Editing a minibinder against a Microbacteriaceae helix-turn-helix protein

The target is a helix-turn-helix domain-containing protein from Microbacteriaceae, possibly a single domain of it.

Target sequence: MERYCLRMNTQTVRQMVASAVTFELGRADRSKRWLSEKTGIPYSTLDRRLKGQKDFTFTDLANIANVLGVSPSVFTPSVFARTETAA

Starting minibinder: NRDRERRERRRFRRALSRHERQLEQLLRQLRRLRRDRGSERIEDLIELVRSRLEDIREVQDTTNLSVARFAVEPGRRFVSYIEREIAALRSS

Here is the predicted structure of the unmutated complex.
């Protein structure tokens, strides 16, 4: 408990976004190459971003959400999108 | 229809500009705190705000409503988070 806190920095945000994209890709049972082809993001660029080596842009995330058929909000870190009463 | 889309694009463009100004104000506050008592936490917050400001500026002229909506919708919560962190730093 004491060691665990929700302190955000750019590395944490980047990692959370990359993990969310990876999770949604796995849920859809699609490969990184498929996603690269469907979004037009070059494969090497997509791979670096999924590894957390570079940030996804807002444009990337909106396009990825559209291609996967999910709400873009699934890629927003929960601390910035906390709306538990929004149904 | 094209009139509704134009009105919505203008609405989101205004929201993006307002958010940009909020981020700039937060950045100025954080930089003053850094001058008075620098810390790793303040540097982390500065980088968070700078990163988001860069992202918002990059999409200011977007015609893609999905991109604009994604950029705007979490913005208030982001600002609120930074404001809470600043308040905590000032009371410590």
């Amino acid at each position: 408990m004491e060691r665990y806190c929700l302190r955000m920095n750019t590395q944490t945000v980047r990692q959370m976004v990359a993990s969310a994209v990876t999770f949604e890709l796995g849920r859809a049972d699609r490969s990184k190459r498929w996603l690269s082809e469907k979004t037009g993001i070059p494969y090497s660029t997509l791979d670096r971003r999924l590894k957390g080596q570079k940030d996804f842009t807002f444009t990337d995330l909106a396009n990825i959400a559209n291609v996967l058929g999910v709400s873009p909000s699934v890629f927003t870190p929960s601390v910035f999108a906390r709306t538990e009463t929004a149904a | 229809n094209r009139d509704r889309e134009r009105r919505e694009r203008r609405r989101f463009r205004r929201a993006l500009s307002r958010h940009e100004r909020q981020l700039e104000q937060l950045l100025r506050q954080l930089r003053r705190l850094r001058r008075d008592r620098g810390s790793e936490r303040i540097e982390d917050l500065i980088e968070l705000v700078r990163s988001r400001l860069e992202d918002i500026r990059e999409v200011q002229d977007t015609t893609n409503l999905s991109v604009a909506r994604f950029a705007v919708e979490p913005g208030r919560r982001f600002v609120s988070y930074i404001e809470r962190e600043i308040a905590a730093l000032r009371s410590s």

All structures and effects described here are computational predictions, not measurements.

The first candidate is Y81T, and here predicted binding falls sharply. In the starting design, Tyr81 on the binder's third helix lies against the target's Met8, Val79 and Phe80 and hydrogen-bonds to the Met8 backbone. With threonine, no reliable complex emerges, probably because so short a side chain cannot span these residues. The starting design remains the parent.

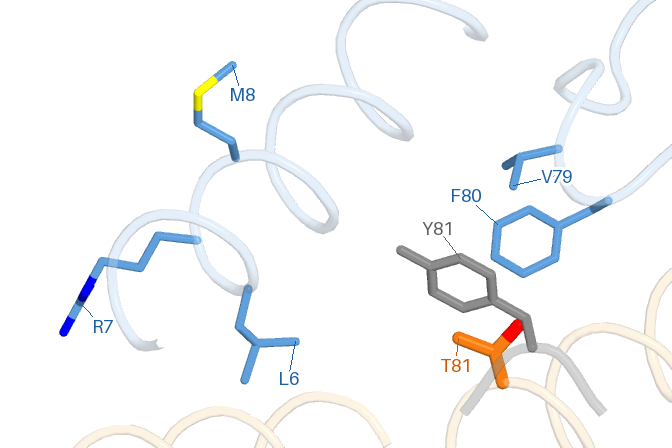
Y81T beside target Met8, Val79 and Phe80, with the old side chain gray, the new one orange and target residues blue. Throughout, dashed lines are the polar contacts of just the one model drawn; a bond that most other predictions lack is treated as absent in the text.

For R41K/F70A/A71Y, expected affinity is much weaker, and the binder has no dependable placement. Arg41, on the second helix, sat near the target's like-charged Arg7. On the third helix, Phe70 covered target Phe58, Leu61 and Pro72, and Ala71 met Phe58. Removing one ring and crowding in another next door could both hurt, but the edits cannot be separated.

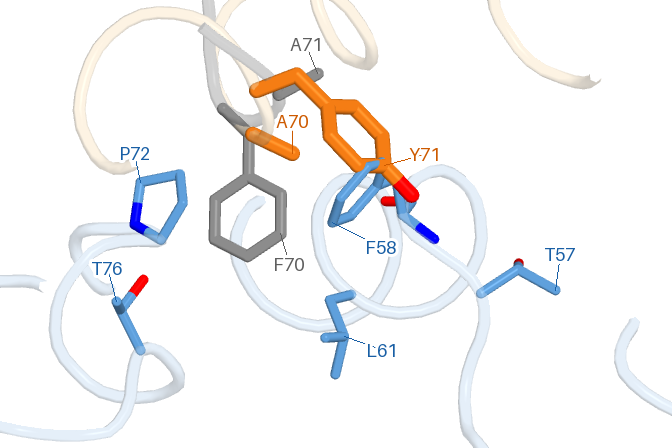
F70A and A71Y laid onto the parent's pose, near target Phe58, Leu61 and Pro72.

E58L/F70W appears to impair binding severely in the prediction, again leaving the docking uncertain. The binder's Glu58, on the second helix, has no regular partner on the target. That casts suspicion on the tryptophan, which may be too large for the nonpolar site Phe70 occupies.

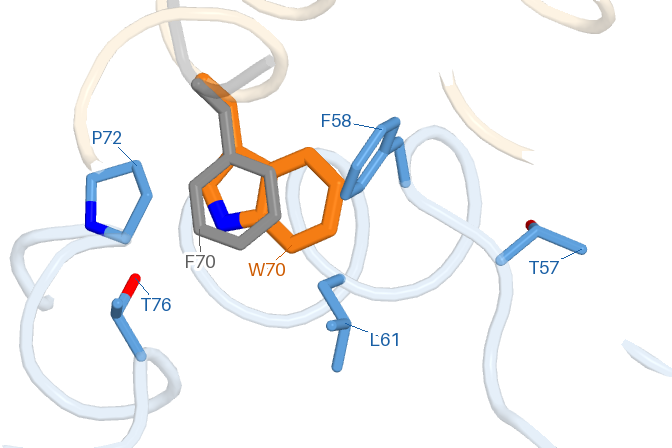
F70W laid onto the parent's pose, near target Phe58, Leu61 and Pro72.

According to the structural model, P74I greatly increases binding. Pro74, within the binder's third helix, rested on target Thr76; isoleucine reaches target Phe58, and the binder's Asp44 gains a salt bridge to target Arg7. Isoleucine plausibly helps both by burying more of the aromatic ring and by restoring the backbone NH that proline denies a helix. This becomes the parent.

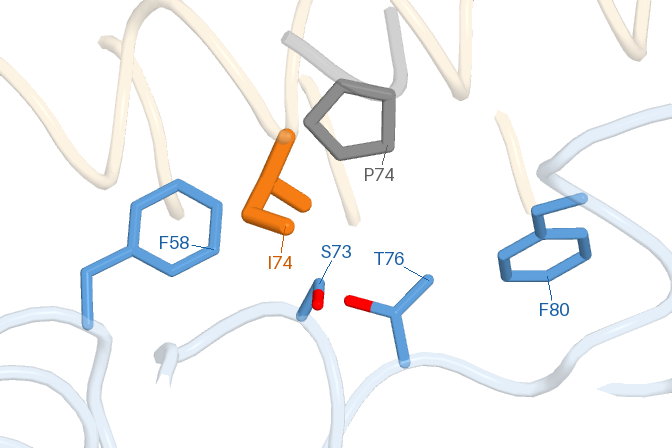
P74I with target Phe58, Ser73, Thr76 and Phe80.

With R52S/R84H, predicted binding drops steeply and no convincing complex forms. The binder's Arg52, on the second helix, lay against target Phe58, while Arg84, on the third, hydrogen-bonded to the backbone of target Val79 and Phe80. Both replacements are shorter and may fall short of those partners.

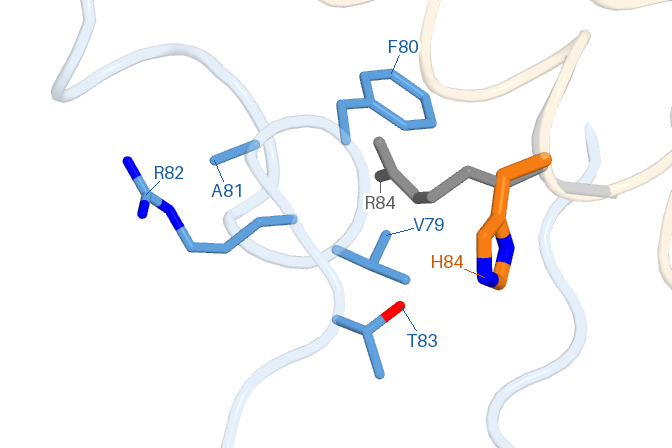
R84H laid onto the parent's pose, near target Val79, Phe80 and Arg82.

N64Y weakens expected affinity drastically, leaving the binder's position unresolved. Asn64 sits in the loop between the binder's second and third helices and only grazes target Asn63, so the contacts do not explain the loss. Perhaps asparagine suits the loop's shape better.

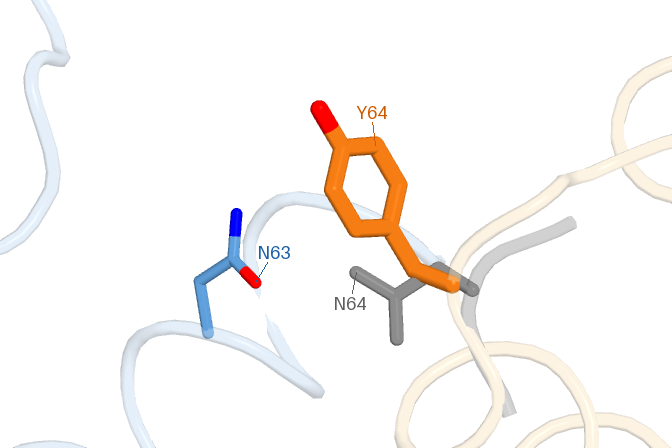
N64Y laid onto the parent's pose, beside target Asn63.

N64Y/A71G also appears to impair modelled binding, plainly but less severely. This time the binder docks, with Tyr64 making no lasting contact and Gly71 only brushing target Phe58, which alanine pressed against. The glycine seems to soften the tyrosine's cost, for reasons the contacts do not show. The P74I design stays the parent.

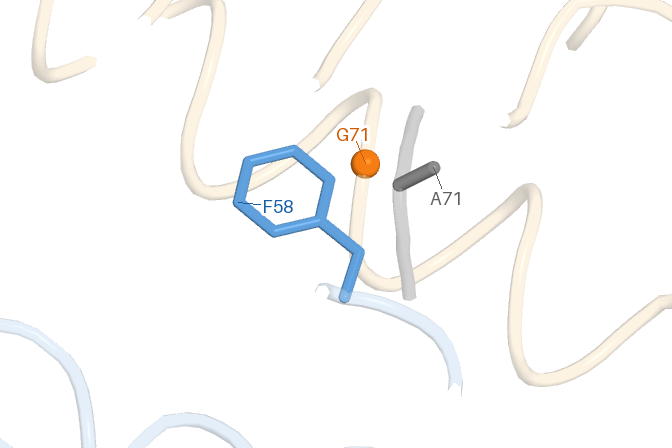
A71G beside target Phe58.

In the structural model, D44F/D55M/I56V greatly decreases binding and yields no trustworthy arrangement. All three lie on the binder's second helix, where Asp44 paired with target Arg7 and touched Asn9, and Asp55 and Ile56 bordered target Phe58. Phenylalanine cannot form the salt bridge and valine offers less nonpolar surface than isoleucine; either could contribute.

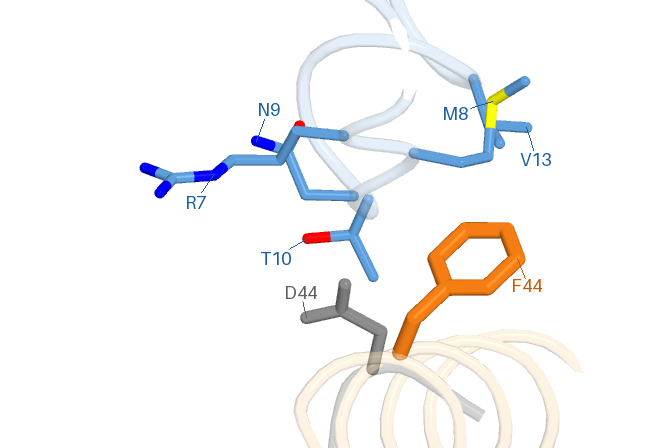
D44F with target Arg7, Met8, Asn9 and Thr10.

Here E40D/D44K/F70Y lowers predicted binding heavily, with no settled docking. The binder's Glu40, on the second helix, only skimmed target Arg7, but lysine at 44 replaces that arginine's partner with a like charge. Tyrosine at 70 also brings a hydroxyl to the nonpolar patch of target Phe58, Leu61, Ala62 and Pro72, so there is more than one likely culprit.

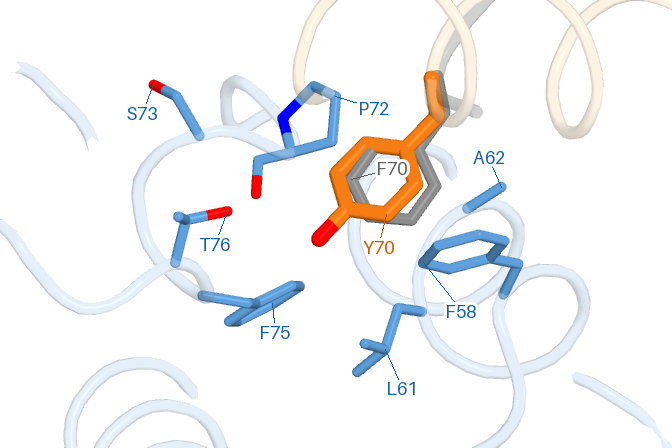
F70Y laid onto the parent's pose, near target Phe58, Leu61, Ala62 and Pro72.

For E40D/D44N/L48W, computed affinity is likewise far weaker and the complex is ill-defined. The acid at binder position 40 shortens, and Asn44 lacks the charge that paired with target Arg7. Leu48, further along the second helix, nestled among target Met8, Asn9, Thr10 and Val13, where tryptophan may not fit.

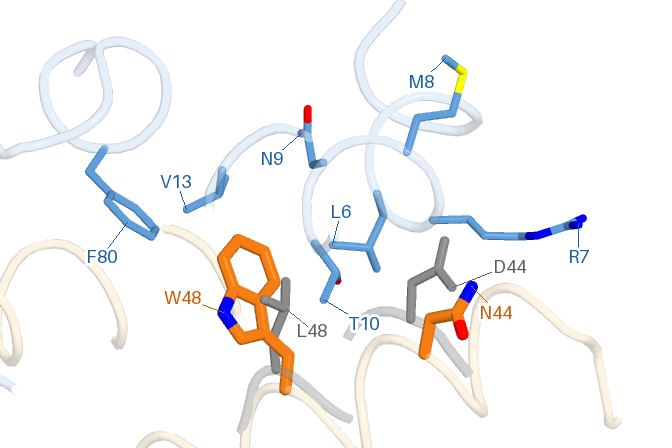
L48W and D44N with target Arg7, Met8, Asn9, Thr10 and Val13.

H19L/R52Y/A71G appears to improve predicted binding. The binder's Arg52 met only target Phe58, whereas Tyr52 lies against both Phe58 and Phe80, a natural setting for an aromatic ring. Position 19, on the first helix, stays clear of the target, and Gly71 again loosens contact with Phe58. Tyrosine is the most evident explanation, though it is not tested alone. All three edits pass into the new parent.

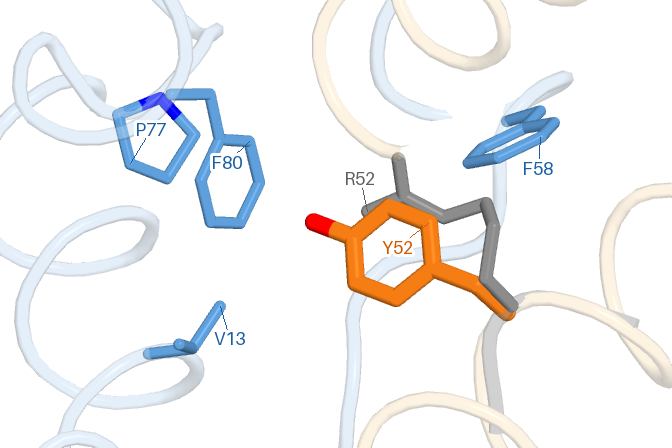
R52Y with target Val13, Phe58, Pro77 and Phe80.

According to the model, D55Q/V67A increases binding further. The binder's Asp55 simply leaned on target Phe58; Gln55 keeps that contact, adds Thr57 and hydrogen-bonds to the backbone of Phe56 and Phe58. Its longer, neutral amide can both donate and accept, which suits exposed backbone. Ala67, early in the third helix, still meets target Thr59 as valine did, while binder Asn64 and Ser66 gain hydrogen bonds to target Asn63 and Asn66, respectively. The smaller residue may let this end settle closer. The pair shares the credit and is carried forward.

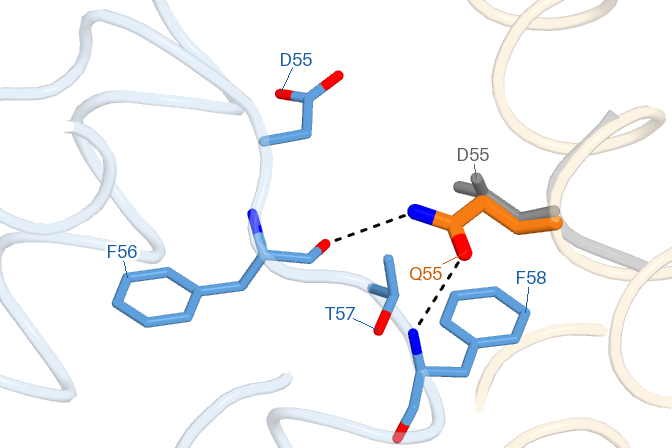
D55Q with target Asp55, Phe56, Thr57 and Phe58.

With L48I/Y52F/Y81L, predicted binding declines. Phe52 keeps both of the tyrosine's aromatic partners, but Ile48 loses target Val13 and Leu81 loses target Val79. The binder's Ile74 picks up target Phe80, while its Glu47, Gln55 and Ser66 lose their contacts with target Thr10, Thr57 and Asn66. The impression is of a looser fit, with no single edit clearly responsible.

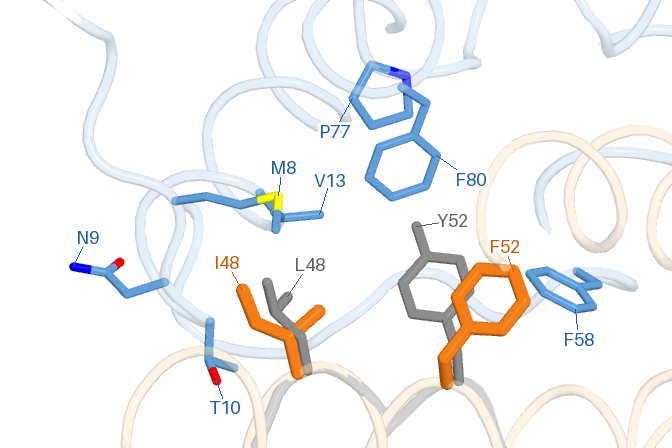
L48I and Y52F with target Met8, Asn9, Val13, Phe58 and Phe80.

D44Y/I56A/F70L weakens expected affinity markedly, and the binder cannot be placed with any assurance. It gives up the acid facing target Arg7, much of the side chain at 56 beside target Phe58, and the ring at 70 over target Phe58, Leu61 and Pro72. Any of these losses could matter.

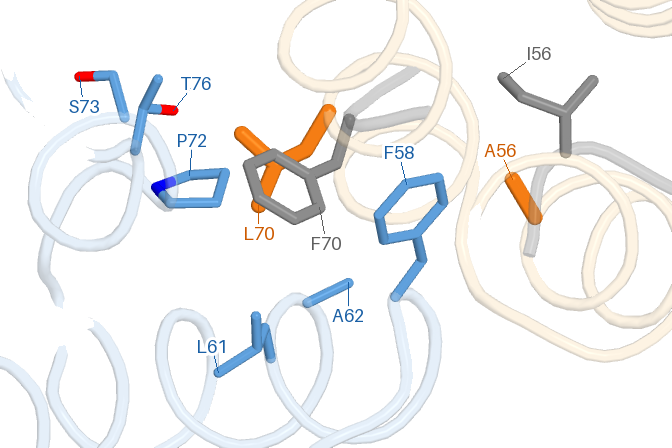
F70L and I56A laid onto the parent's pose, near target Phe58, Leu61 and Pro72.

E47N/R77K appears to have little effect on modelled binding. On the binder's second helix, Asn47 only brushes the target's Thr10, which glutamate lay against. On the third, Lys77 keeps target Phe80 but loses Ala81. These contacts seem peripheral, and the parent is retained.

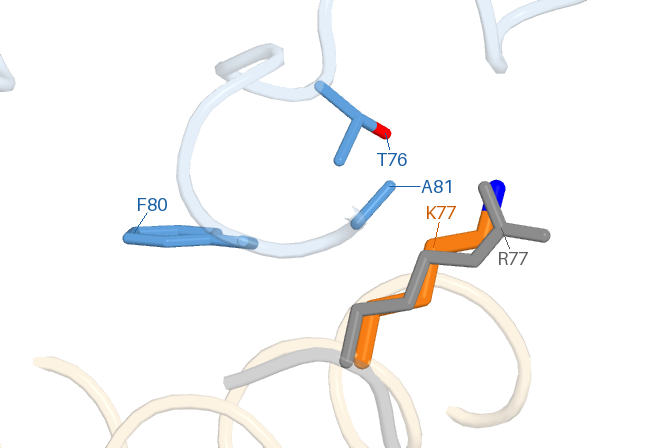
R77K with target Thr76, Phe80 and Ala81.

The structural model has R77F leaving binding essentially unaffected. The ring meets target Phe80 and Ala81 just as arginine did, although the binder's Ser66 loses its hydrogen bond to target Asn66. Position 77 seems to need some bulk more than a charge. The edit is not kept.

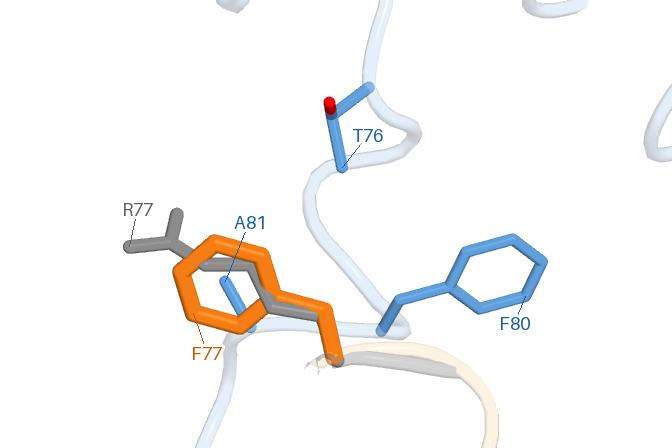
R77F with target Thr76, Phe80 and Ala81.

Here R41K/L48M/R84M keeps predicted binding about steady. Neither residue at binder position 41 engages the target consistently. Flexible Met48 retains target Met8 and Asn9 and trades Val13 for Thr10 and Phe80. Met84 gives up arginine's hydrogen bond to the target's Val79 backbone and its contact with Arg82, and the Ser66 bond goes too. Gains and losses may cancel, and the parent stands.

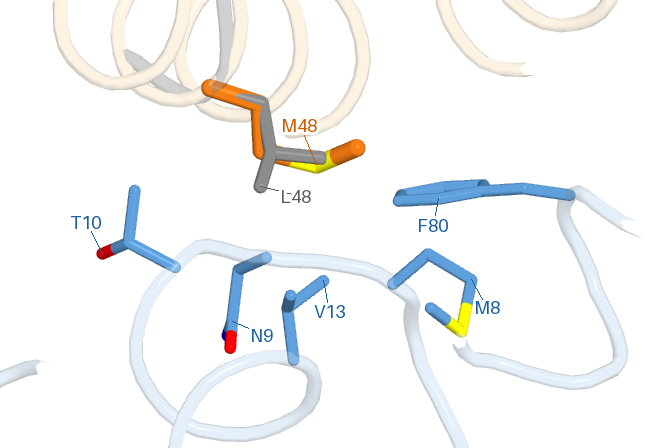
L48M with target Met8, Asn9, Thr10, Val13 and Phe80.

For F78E, expected affinity is far weaker. Phe78, on the binder's third helix, lay against target Phe80; glutamate makes no sustained contact, and the binder's Leu48 also loses target Val13. A carboxylate is presumably a poor substitute for a ring in this nonpolar cluster.

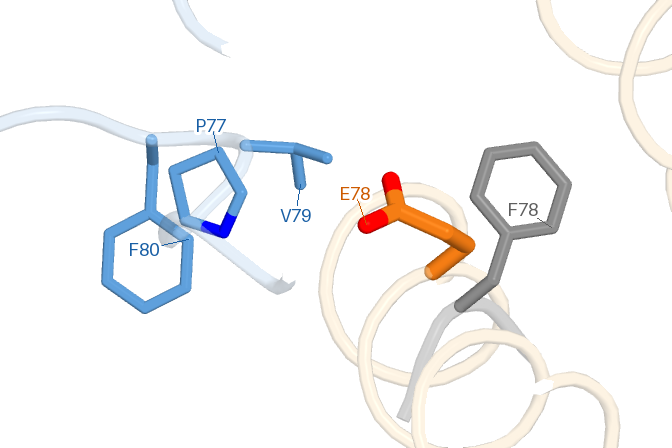
F78E with target Pro77, Val79 and Phe80.

E40I appears to leave computed binding much as it is. Isoleucine skims target Arg7 as lightly as glutamate did, and the binder's Glu47 slips off target Thr10. The charge at 40 seems dispensable, and the parent is unchanged.

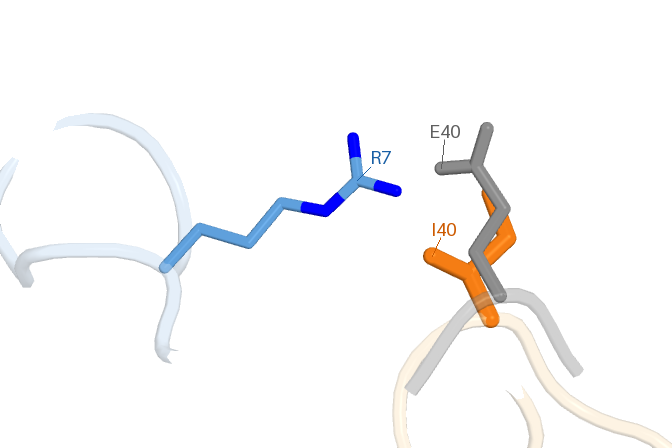
E40I beside target Arg7.

The best design overall is the one reached with D55Q/V67A, carrying H19L/R52Y/D55Q/V67A/A71G/P74I relative to the start. Its interface is confidently modelled, and it is predicted to bind far better than the starting design.

Final sequence: NRDRERRERRRFRRALSRLERQLEQLLRQLRRLRRDRGSERIEDLIELVRSYLEQIREVQDTTNLSAARFGVEIGRRFVSYIEREIAALRSS

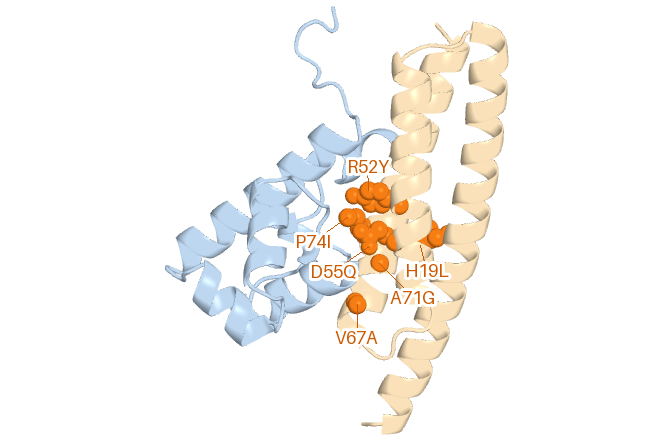
The final complex, with the target pale blue, the binder pale orange and side chains that differ from the start as orange spheres.

The predictions favor a binder whose second and third helices cover the target's Phe58 and Phe80 with well-fitted, largely nonpolar side chains. Around Phe58 that means binder Ile56, Val59, Phe70 and especially isoleucine in place of proline at 74. Around Phe80 it means the rings of Phe78 and Tyr81, with Tyr52 bridging the two sites and leucine or methionine at 48 against target Met8.

At the margins, the favored design has an acid at 44 for target Arg7, glutamine at 55 for the target's backbone, a small residue at 67 and asparagine at 64. Binder positions 40, 47 and 77 look tolerant. The clearest things to avoid are glutamate at 78, threonine at 81 and tyrosine at 64. Every candidate that replaces Phe70 or Asp44 also fares much worse in the predictions, so both are worth keeping, although neither is ever changed alone.